Researcher: The target is a bacteriophage CI repressor helix-turn-helix domain protein from bacteria: MEITNTIFETLLTKNNFMKKDFAQYSKIPYDTVVGWKKKGYVPPYAMVILKDMIYRKKLDEETEKLLKRNLQPMINQNHNLTKTEENRLKSIFWGTNFTIEDILNGIKEKNQKILKKIEENLPLNLQKQILGKLNYA

The starting design is a 68-residue minibinder: SLDDLFEELAFALAEGKVSQEEFQALLKYYLAKEKGKGAATPEEFKEVMQAVKDNPEARSLLERMAAQ

Structure prediction before any mutation:
């Protein structure tokens, strides 16, 4: 049965997908996916693909939780940050899904988005103190 | 969660497991619960139950929405 484009868009939004993400996942041309809005409904095969895409994302999220749970003690054991320093890093990334492990790994791997956010949001003396403790070269 | 049940309802319609009439009744209940801060009236429940009573899948969705 055909589903309205509004329901399709609602499902995308609730799962933090854009139409470009769906087009990339499905291998359907972006212009075709956008064109479903003008038609008012989506073809049945789009709902089959969307169900798979949502399931895959939920599975990946559960896998990520398991990996973070097993790695958290190792990350905490391998850094000398005070709780205050740790909390300052967490506060900079408020509103993201980044854990303290994600932030520390990003610093270690020289992730430029993470380093830029630190540079823009911490005083230079705290930047030097935190990066020095993490052996940032 | 209530969002998970909306997804189940949408896919049930797409897969032919609920009729258009059953979908509209369940959607009305979902929206009443969403706007009512998790509360819908017993009269709303009974009205939707009458619409879906002959379809175990639709009935299950209603009961699970009510439990949210």
């Amino acid at each position: 049965m055909e589903i309205t484009n509004t329901i399709f868009e609602t499902l995308l939004t609730k799962n933090n997908f854009m139409k470009k993400d769906f087009a990339q996942y499905s291998k359907i041309p972006y212009d075709t996916v956008v064109g479903w809005k003008k038609k008012g409904y989506v073809p049945p095969y789009a709902m089959v693909i969307l169900k798979d895409m949502i399931y895959r994302k939920k599975l990946d999220e559960e896998t990520e939780k398991l990996l973070k749970r097993n790695l958290q003690p190792m990350i905490n054991q391998n850094h000398n940050l005070t709780k205050t320093e740790e909390n300052r890093l967490k506060s900079i990334f408020w509103g993201t899904n980044f854990t303290i492990e994600d932030i520390l790994n990003g610093i270690k791997e020289k992730n430029q988005k993470i380093l830029k956010k630190i540079e823009e949001n911490l005083p230079l003396n705290l930047q030097k103190q935190i990066l020095g403790k993490l052996n940032y070269a | 969660s209530l969002d998970d049940l909306f997804e189940e309802l949408a896919f049930a319609l797409a897969e032919g497991k609920v009729s258009q009439e059953e979908f509209q009744a369940l959607l009305k209940y979902y929206l009443a619960k969403e706007k009512g801060k998790g509360a819908a009236t017993p009269e709303e429940f009974k009205e939707v139950m009458q619409a879906v009573k002959d379809n175990p899948e639709a009935r299950s969705l209603l009961e699970r929405m009510a439990a949210q």

How does it sit?

Modeller: Every structure and binding outcome here is computed rather than measured. The binder's first helix lays Phe6, Phe11, Leu13 and Ala14 along a hydrophobic patch that includes target Ile3, Leu11, Met47 and Ile54, while Phe23 on its second helix meets target Ile7. Acidic binder residues pair with target Lys14, Lys51 and Lys58.

Researcher: In the binder's first helix, Glu7 contacts target Leu11, Asn15 and Lys58, Leu13 touches target Met1 and Ile3, and Glu15 pairs with target Lys51. Before I order Glu7 to His, Leu13 to Trp and Glu15 to Tyr, does the combination hurt binding?

Modeller: Yes, predicted binding suffers badly, with no reliable placement on the target. Removing two salt bridges may contribute. The starting design remains our template, the one we build on.

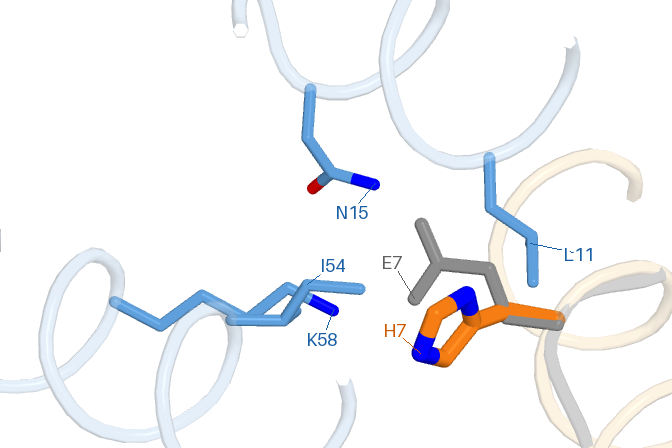
Glu7 to His near target Leu11, Asn15 and Lys58, with the old side chain gray, the new one orange and target residues blue. Here and below, any dashes link polar atoms that lie close in one sampled model; the text goes by what most predictions agree on, which may be fewer bonds.

Researcher: Binder Phe6 rests against target Thr10, Leu11 and Lys14. After Phe6 to Asn, with Glu7 to Gln next door, does binding go down?

Modeller: Yes, it is predicted to fall sharply, and the docking is uncertain. The mutant gives up both a ring and a charge, either of which could matter.

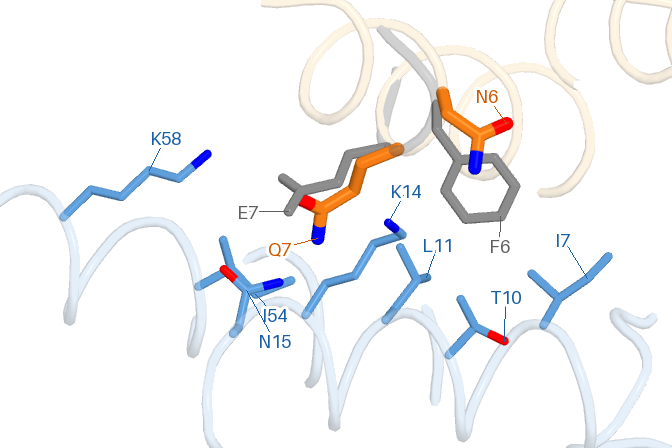
Phe6 to Asn and Glu7 to Gln, with target Leu11, Lys14 and Lys58.

Researcher: Binder Ala10 only grazes target Ile3, Ile7, Leu11 and Met47. Is Ala10 to Gln, with Phe6 to Arg and Glu15 to Asp, a gain, a loss or neutral?

Modeller: A large predicted loss, without a dependable pose. Arginine may be repelled by target Lys14, and glutamine may crowd a hydrophobic spot.

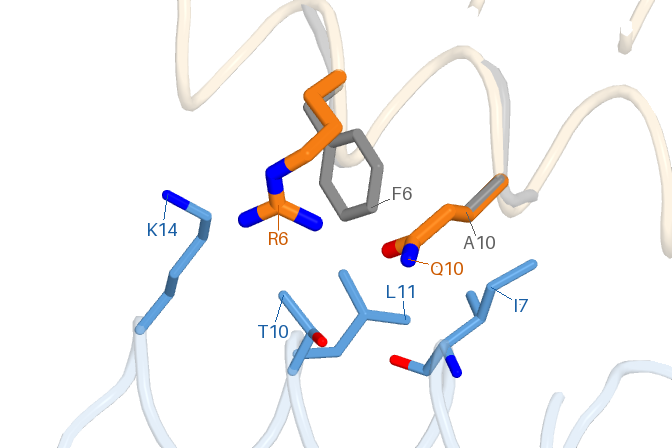
Phe6 to Arg and Ala10 to Gln, with target Ile7, Leu11 and Lys14.

Researcher: How would Phe6 to Tyr alone, at that contact with target Thr10, Leu11 and Lys14, change engagement?

Modeller: It strengthens predicted engagement, and Tyr6 enters the template. The ring keeps the same partners, while binder Phe11 gains target Leu11 and binder Tyr30 hydrogen-bonds to target Lys14. The benefit may come from neighbours settling better around a preserved ring.

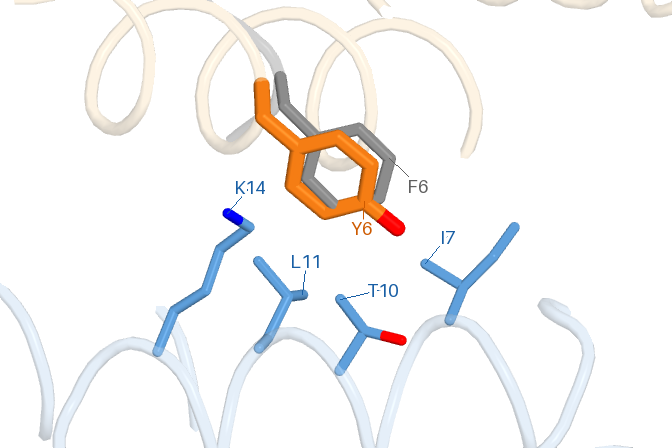
Phe6 to Tyr beside target Thr10, Leu11 and Lys14.

Researcher: Binder Ala14 touches target Ile3 and Met47 and shares a backbone hydrogen bond with target Met1. Does Ala14 to Ser hurt binding?

Modeller: No, the prediction is essentially neutral, so the template keeps alanine. Serine retains the backbone bond and target Met47 but loses target Ile3. It is probably small enough to fit.

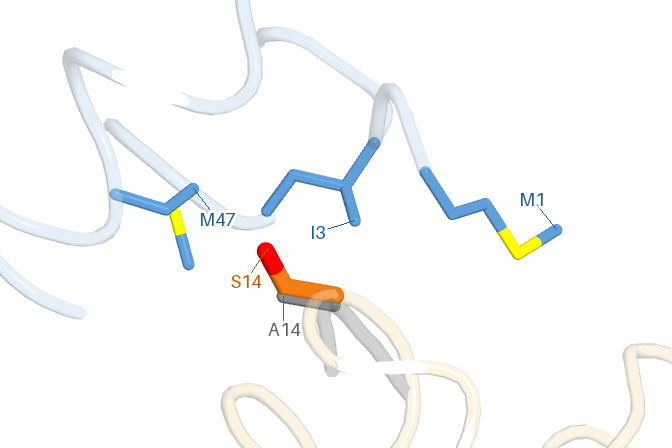
Ala14 to Ser among target Met1, Ile3 and Met47.

Researcher: Binder Asp4 and Glu7 both form salt bridges with target Lys58. After Asp4 to Asn and Glu7 to Thr, does binding drop?

Modeller: No, predicted binding rises instead, and both join the template. Asn4 hydrogen-bonds to target Lys58, while Thr7 keeps target Leu11 and Asn15 and adds Ile54. Binder Asp3 and Tyr30 now press against target Lys14, though the backbone bond to target Met1 goes. Threonine's methyl and hydroxyl may suit this partly hydrophobic site, but neither substitution can be credited alone.

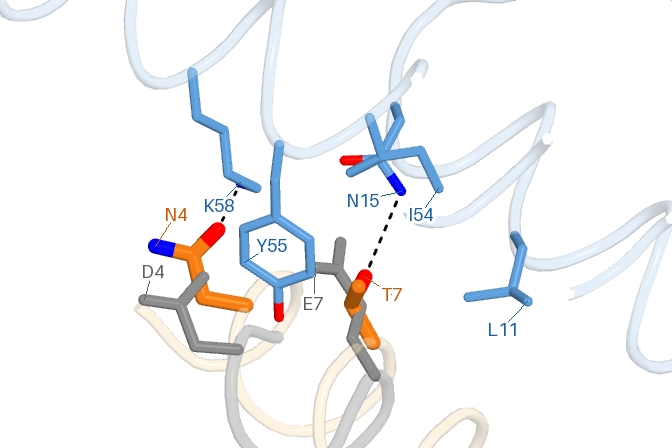
Asp4 to Asn and Glu7 to Thr, with target Leu11, Asn15, Ile54 and Lys58.

Researcher: Tyr30, on the binder's second helix, lies against target Lys14 and hydrogen-bonds to it. Label Tyr30 to Val as gain, loss or neutral.

Modeller: A predicted loss, so Tyr30 stays. Valine makes no lasting target contact, probably because it is too short and lacks a hydroxyl.

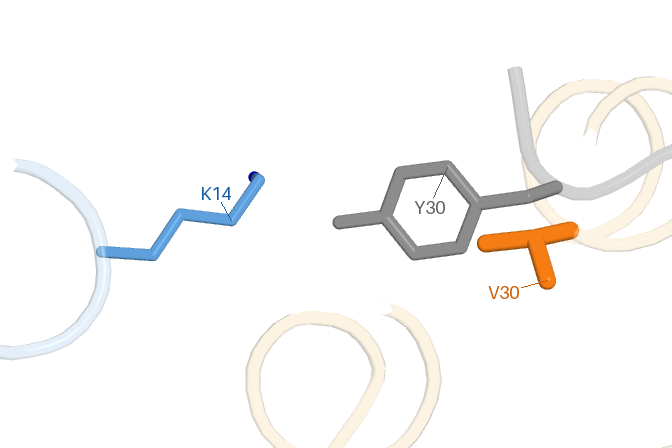
Tyr30 to Val, shown with target Lys14.

Researcher: Binder Glu15 leans on target Lys51 and forms a salt bridge with it. What would Glu15 to Arg do to engagement?

Modeller: It greatly weakens modelled engagement, leaving no trustworthy arrangement. The likely cause is that attraction to the lysine becomes repulsion.

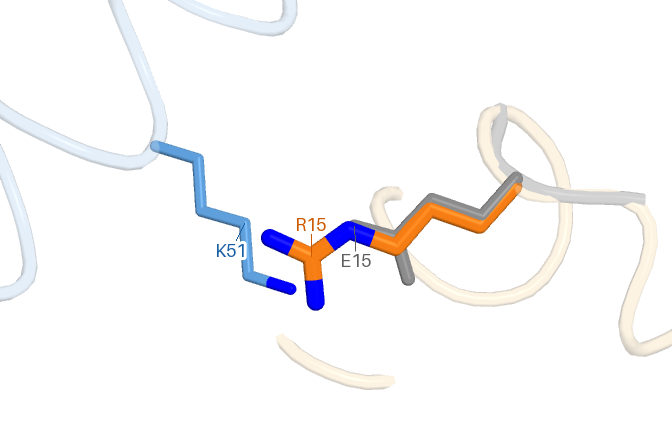
Glu15 to Arg, shown with target Lys51.

Researcher: Binder Leu13 now touches target Ile3, Ala14 meets target Ile3 and Met47, and Phe23 meets target Ile7. Before I order Leu13 to Tyr, Ala14 to Ser and Phe23 to Trp, do they hurt binding?

Modeller: No, they are predicted to help, and the template takes all three. Tyr13 spans target Met1, Ile3 and Ile7, Ser14 touches only target Ile3, and Trp23 keeps target Ile7. Since serine alone is neutral in the earlier template, the larger aromatics plausibly help by covering more hydrophobic surface.

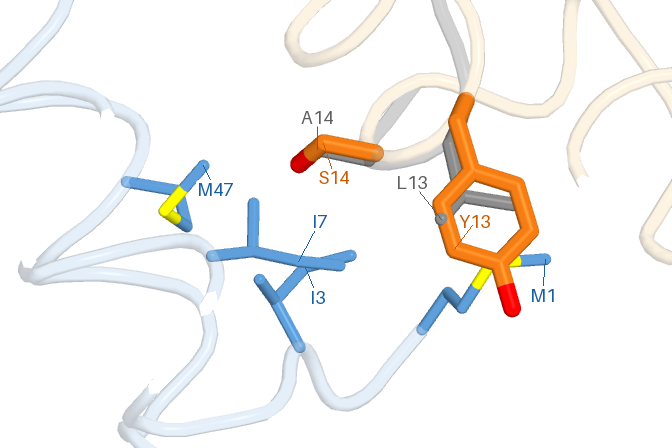
Leu13 to Tyr and Ala14 to Ser, with target Met1, Ile3, Ile7 and Met47.

Researcher: Binder Glu34, on the second helix, pairs with target Lys14, which binder Tyr6 also touches. After Tyr6 to His, Glu15 to Lys and Glu34 to Ile, does binding go down?

Modeller: Yes, steeply in the prediction, and no clear pose emerges. Two salt bridges are removed, and the charge reversal facing target Lys51 echoes the arginine mutant.

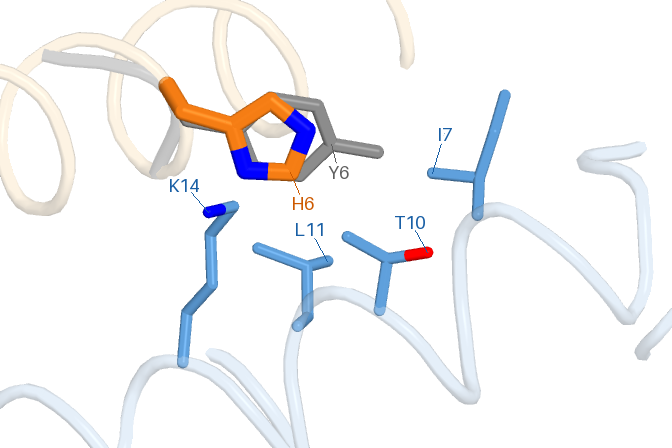
Tyr6 to His beside target Thr10, Leu11 and Lys14.

Researcher: Binder Glu8 just brushes target Tyr55, while binder Tyr6 and Tyr30 share target Lys14. Are Tyr6 to Phe, Glu8 to His and Tyr30 to Leu together a gain, a loss or neutral?

Modeller: A large computed loss, with the placement unresolved. Earlier single substitutions favor tyrosine at both 6 and 30, so removing both probably contributes.

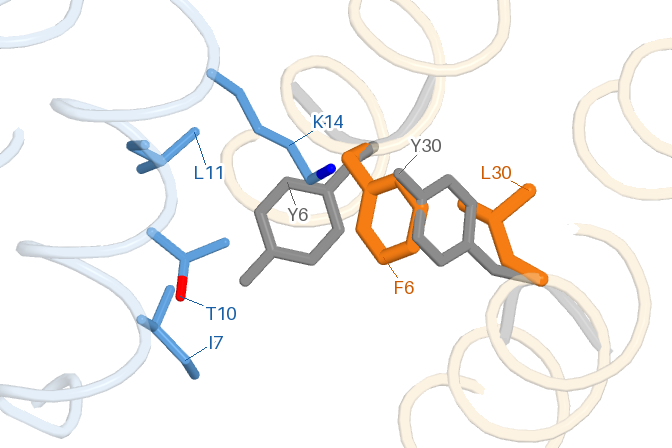
Tyr6 to Phe and Tyr30 to Leu, with target Thr10, Leu11 and Lys14.

Researcher: Binder Asn4 bonds to target Lys58, Tyr6 covers target Leu11, and Trp23 meets target Ile7. How would Asn4 to Asp, Tyr6 to Glu and Trp23 to Phe change engagement?

Modeller: Predicted engagement is much weaker, and the contacts cannot be assigned. Two substitutions restore starting residues, so I suspect the charge replacing the ring at 6, though the reversions may cost something too.

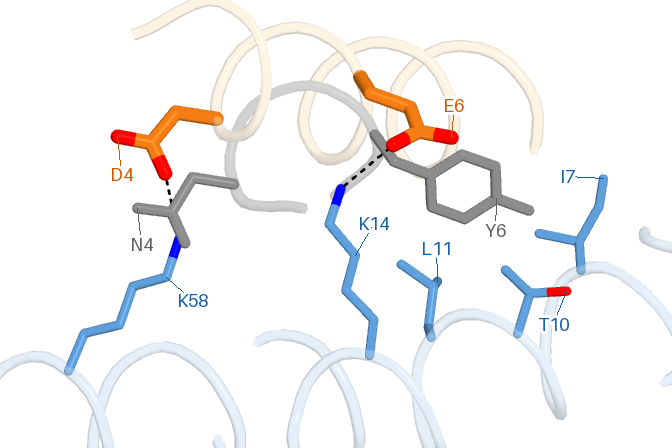
Asn4 to Asp and Tyr6 to Glu, with target Leu11, Lys14 and Lys58.

Researcher: Binder Phe11 nestles among target Leu11, Met47, Leu50, Lys51, Ile54 and Tyr55. Would Phe11 to Glu, with Glu8 to Tyr and Ser14 to Leu, hurt binding?

Modeller: Yes, expected binding suffers severely, with no convincing fit. Burying a carboxylate in that largely hydrophobic site is probably costly, and leucine may be too bulky at 14.

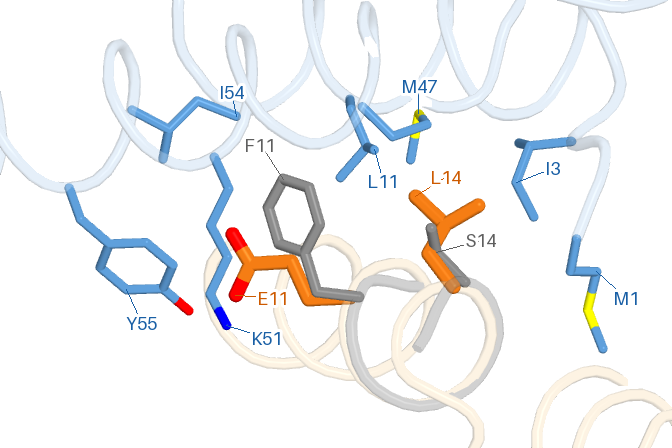
Phe11 to Glu and Ser14 to Leu, with target Ile3, Met47 and Ile54.

Researcher: Binder Thr7 contacts target Leu11 and Asn15, Tyr13 covers the target's N-terminal end, and Glu44 on the binder's third helix has no stable target partner. After Thr7 to Glu, Tyr13 to Phe and Glu44 to Leu, does binding fall?

Modeller: Yes, predicted binding falls a long way, and the pose is uncertain. The contacts do not explain so large a drop, since earlier templates accommodate Glu7.

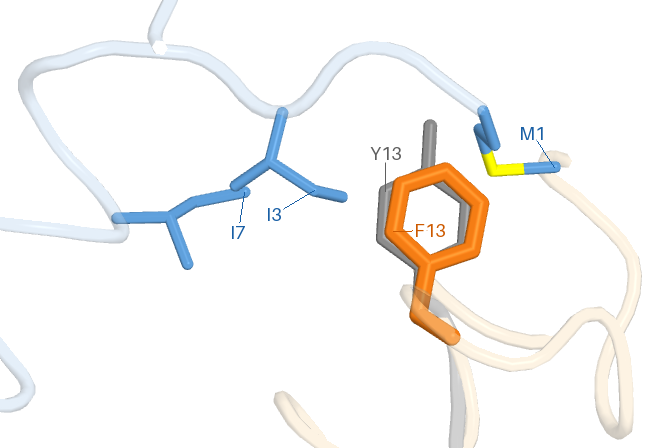
Tyr13 to Phe beside target Met1, Ile3 and Ile7.

Researcher: Binder Tyr6 and Phe11 both touch target Leu11. How would you label Tyr6 to Phe with Phe11 to Ser?

Modeller: A heavy predicted loss, with no well-defined complex. Serine probably leaves the space around position 11 unfilled, while the other substitution undoes an earlier gain.

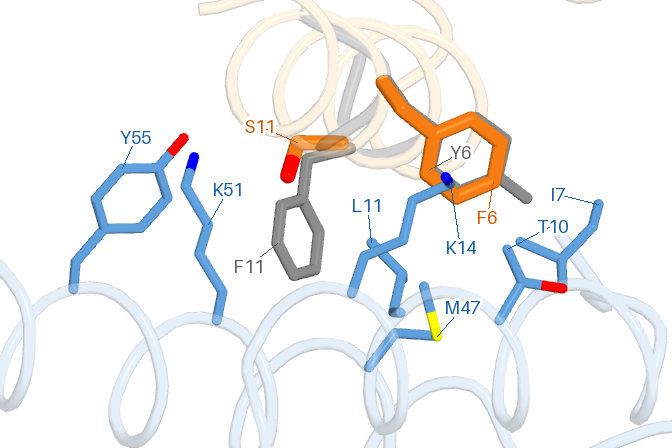
Tyr6 to Phe and Phe11 to Ser, with target Leu11, Lys14, Met47 and Tyr55.

Researcher: Binder Asp3 forms a salt bridge with target Lys14. How would Asp3 to His, with Phe11 to Tyr and Tyr13 to Trp along the hydrophobic patch, change engagement?

Modeller: It weakens computed engagement greatly, and the docking is unreliable. The missing charge, a buried hydroxyl or the larger ring could each be responsible.

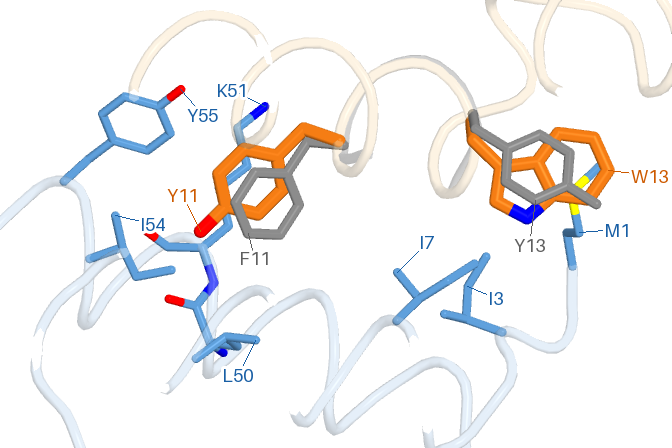
Phe11 to Tyr and Tyr13 to Trp, with target Ile3, Ile7, Leu50 and Ile54.

Researcher: Take Glu8 to Lys near target Tyr55, Phe11 to Asp facing target Ile54, and Tyr30 to Ala at target Lys14. Does that mutant hurt binding?

Modeller: Yes, predicted binding suffers greatly, without a credible pose. Aspartate probably suits the hydrophobic site poorly, and alanine is unlikely to reach target Lys14.

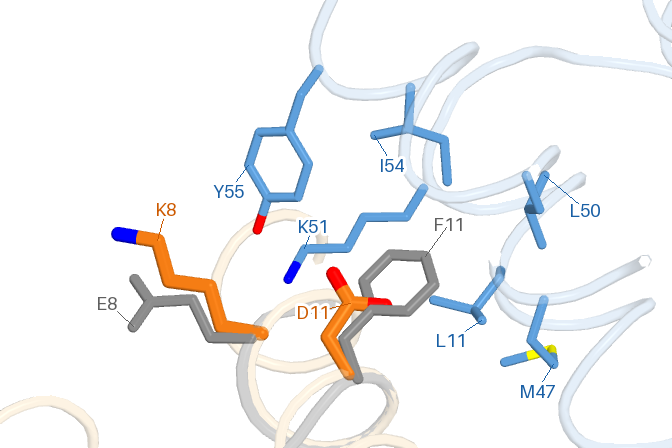
Glu8 to Lys and Phe11 to Asp, with target Met47, Lys51, Ile54 and Tyr55.

Researcher: Which design comes out best overall?

Modeller: The template carrying Asn4, Tyr6, Thr7, Tyr13, Ser14 and Trp23: SLDNLYTELAFAYSEGKVSQEEWQALLKYYLAKEKGKGAATPEEFKEVMQAVKDNPEARSLLERMAAQ

Its predicted binding is far better than the starting design's, and its interface is modelled with confidence.

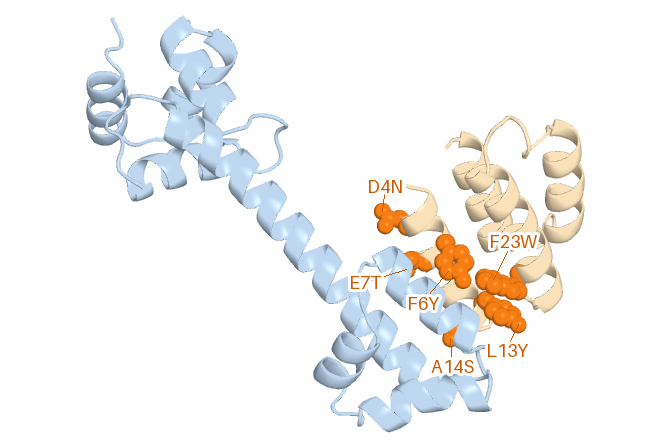
The final complex, with the target pale blue, the binder pale orange and side chains that differ from the start as orange spheres.

Researcher: What does this target want from a binder?

Modeller: The predictions favor a helix with an aromatic face and polar partners for the target's lysines. Single substitutions support binder Tyr6 over target Leu11, binder Tyr30 against target Lys14, and binder Glu15 opposite target Lys51. Binder Phe11 fills the hydrophobic centre, though it is only ever replaced alongside other residues.

Also favored, as groups, are neutral polar Asn4 and Thr7 on the binder, and its aromatic Tyr13 and Trp23 with a small residue at 14. Binder Asp3 and Glu34 supply negative charge around target Lys14. The predictions argue against a positive charge at binder position 15, a short side chain at 30 and, from combined substitutions, charged or small polar residues in place of the rings at 6 and 11.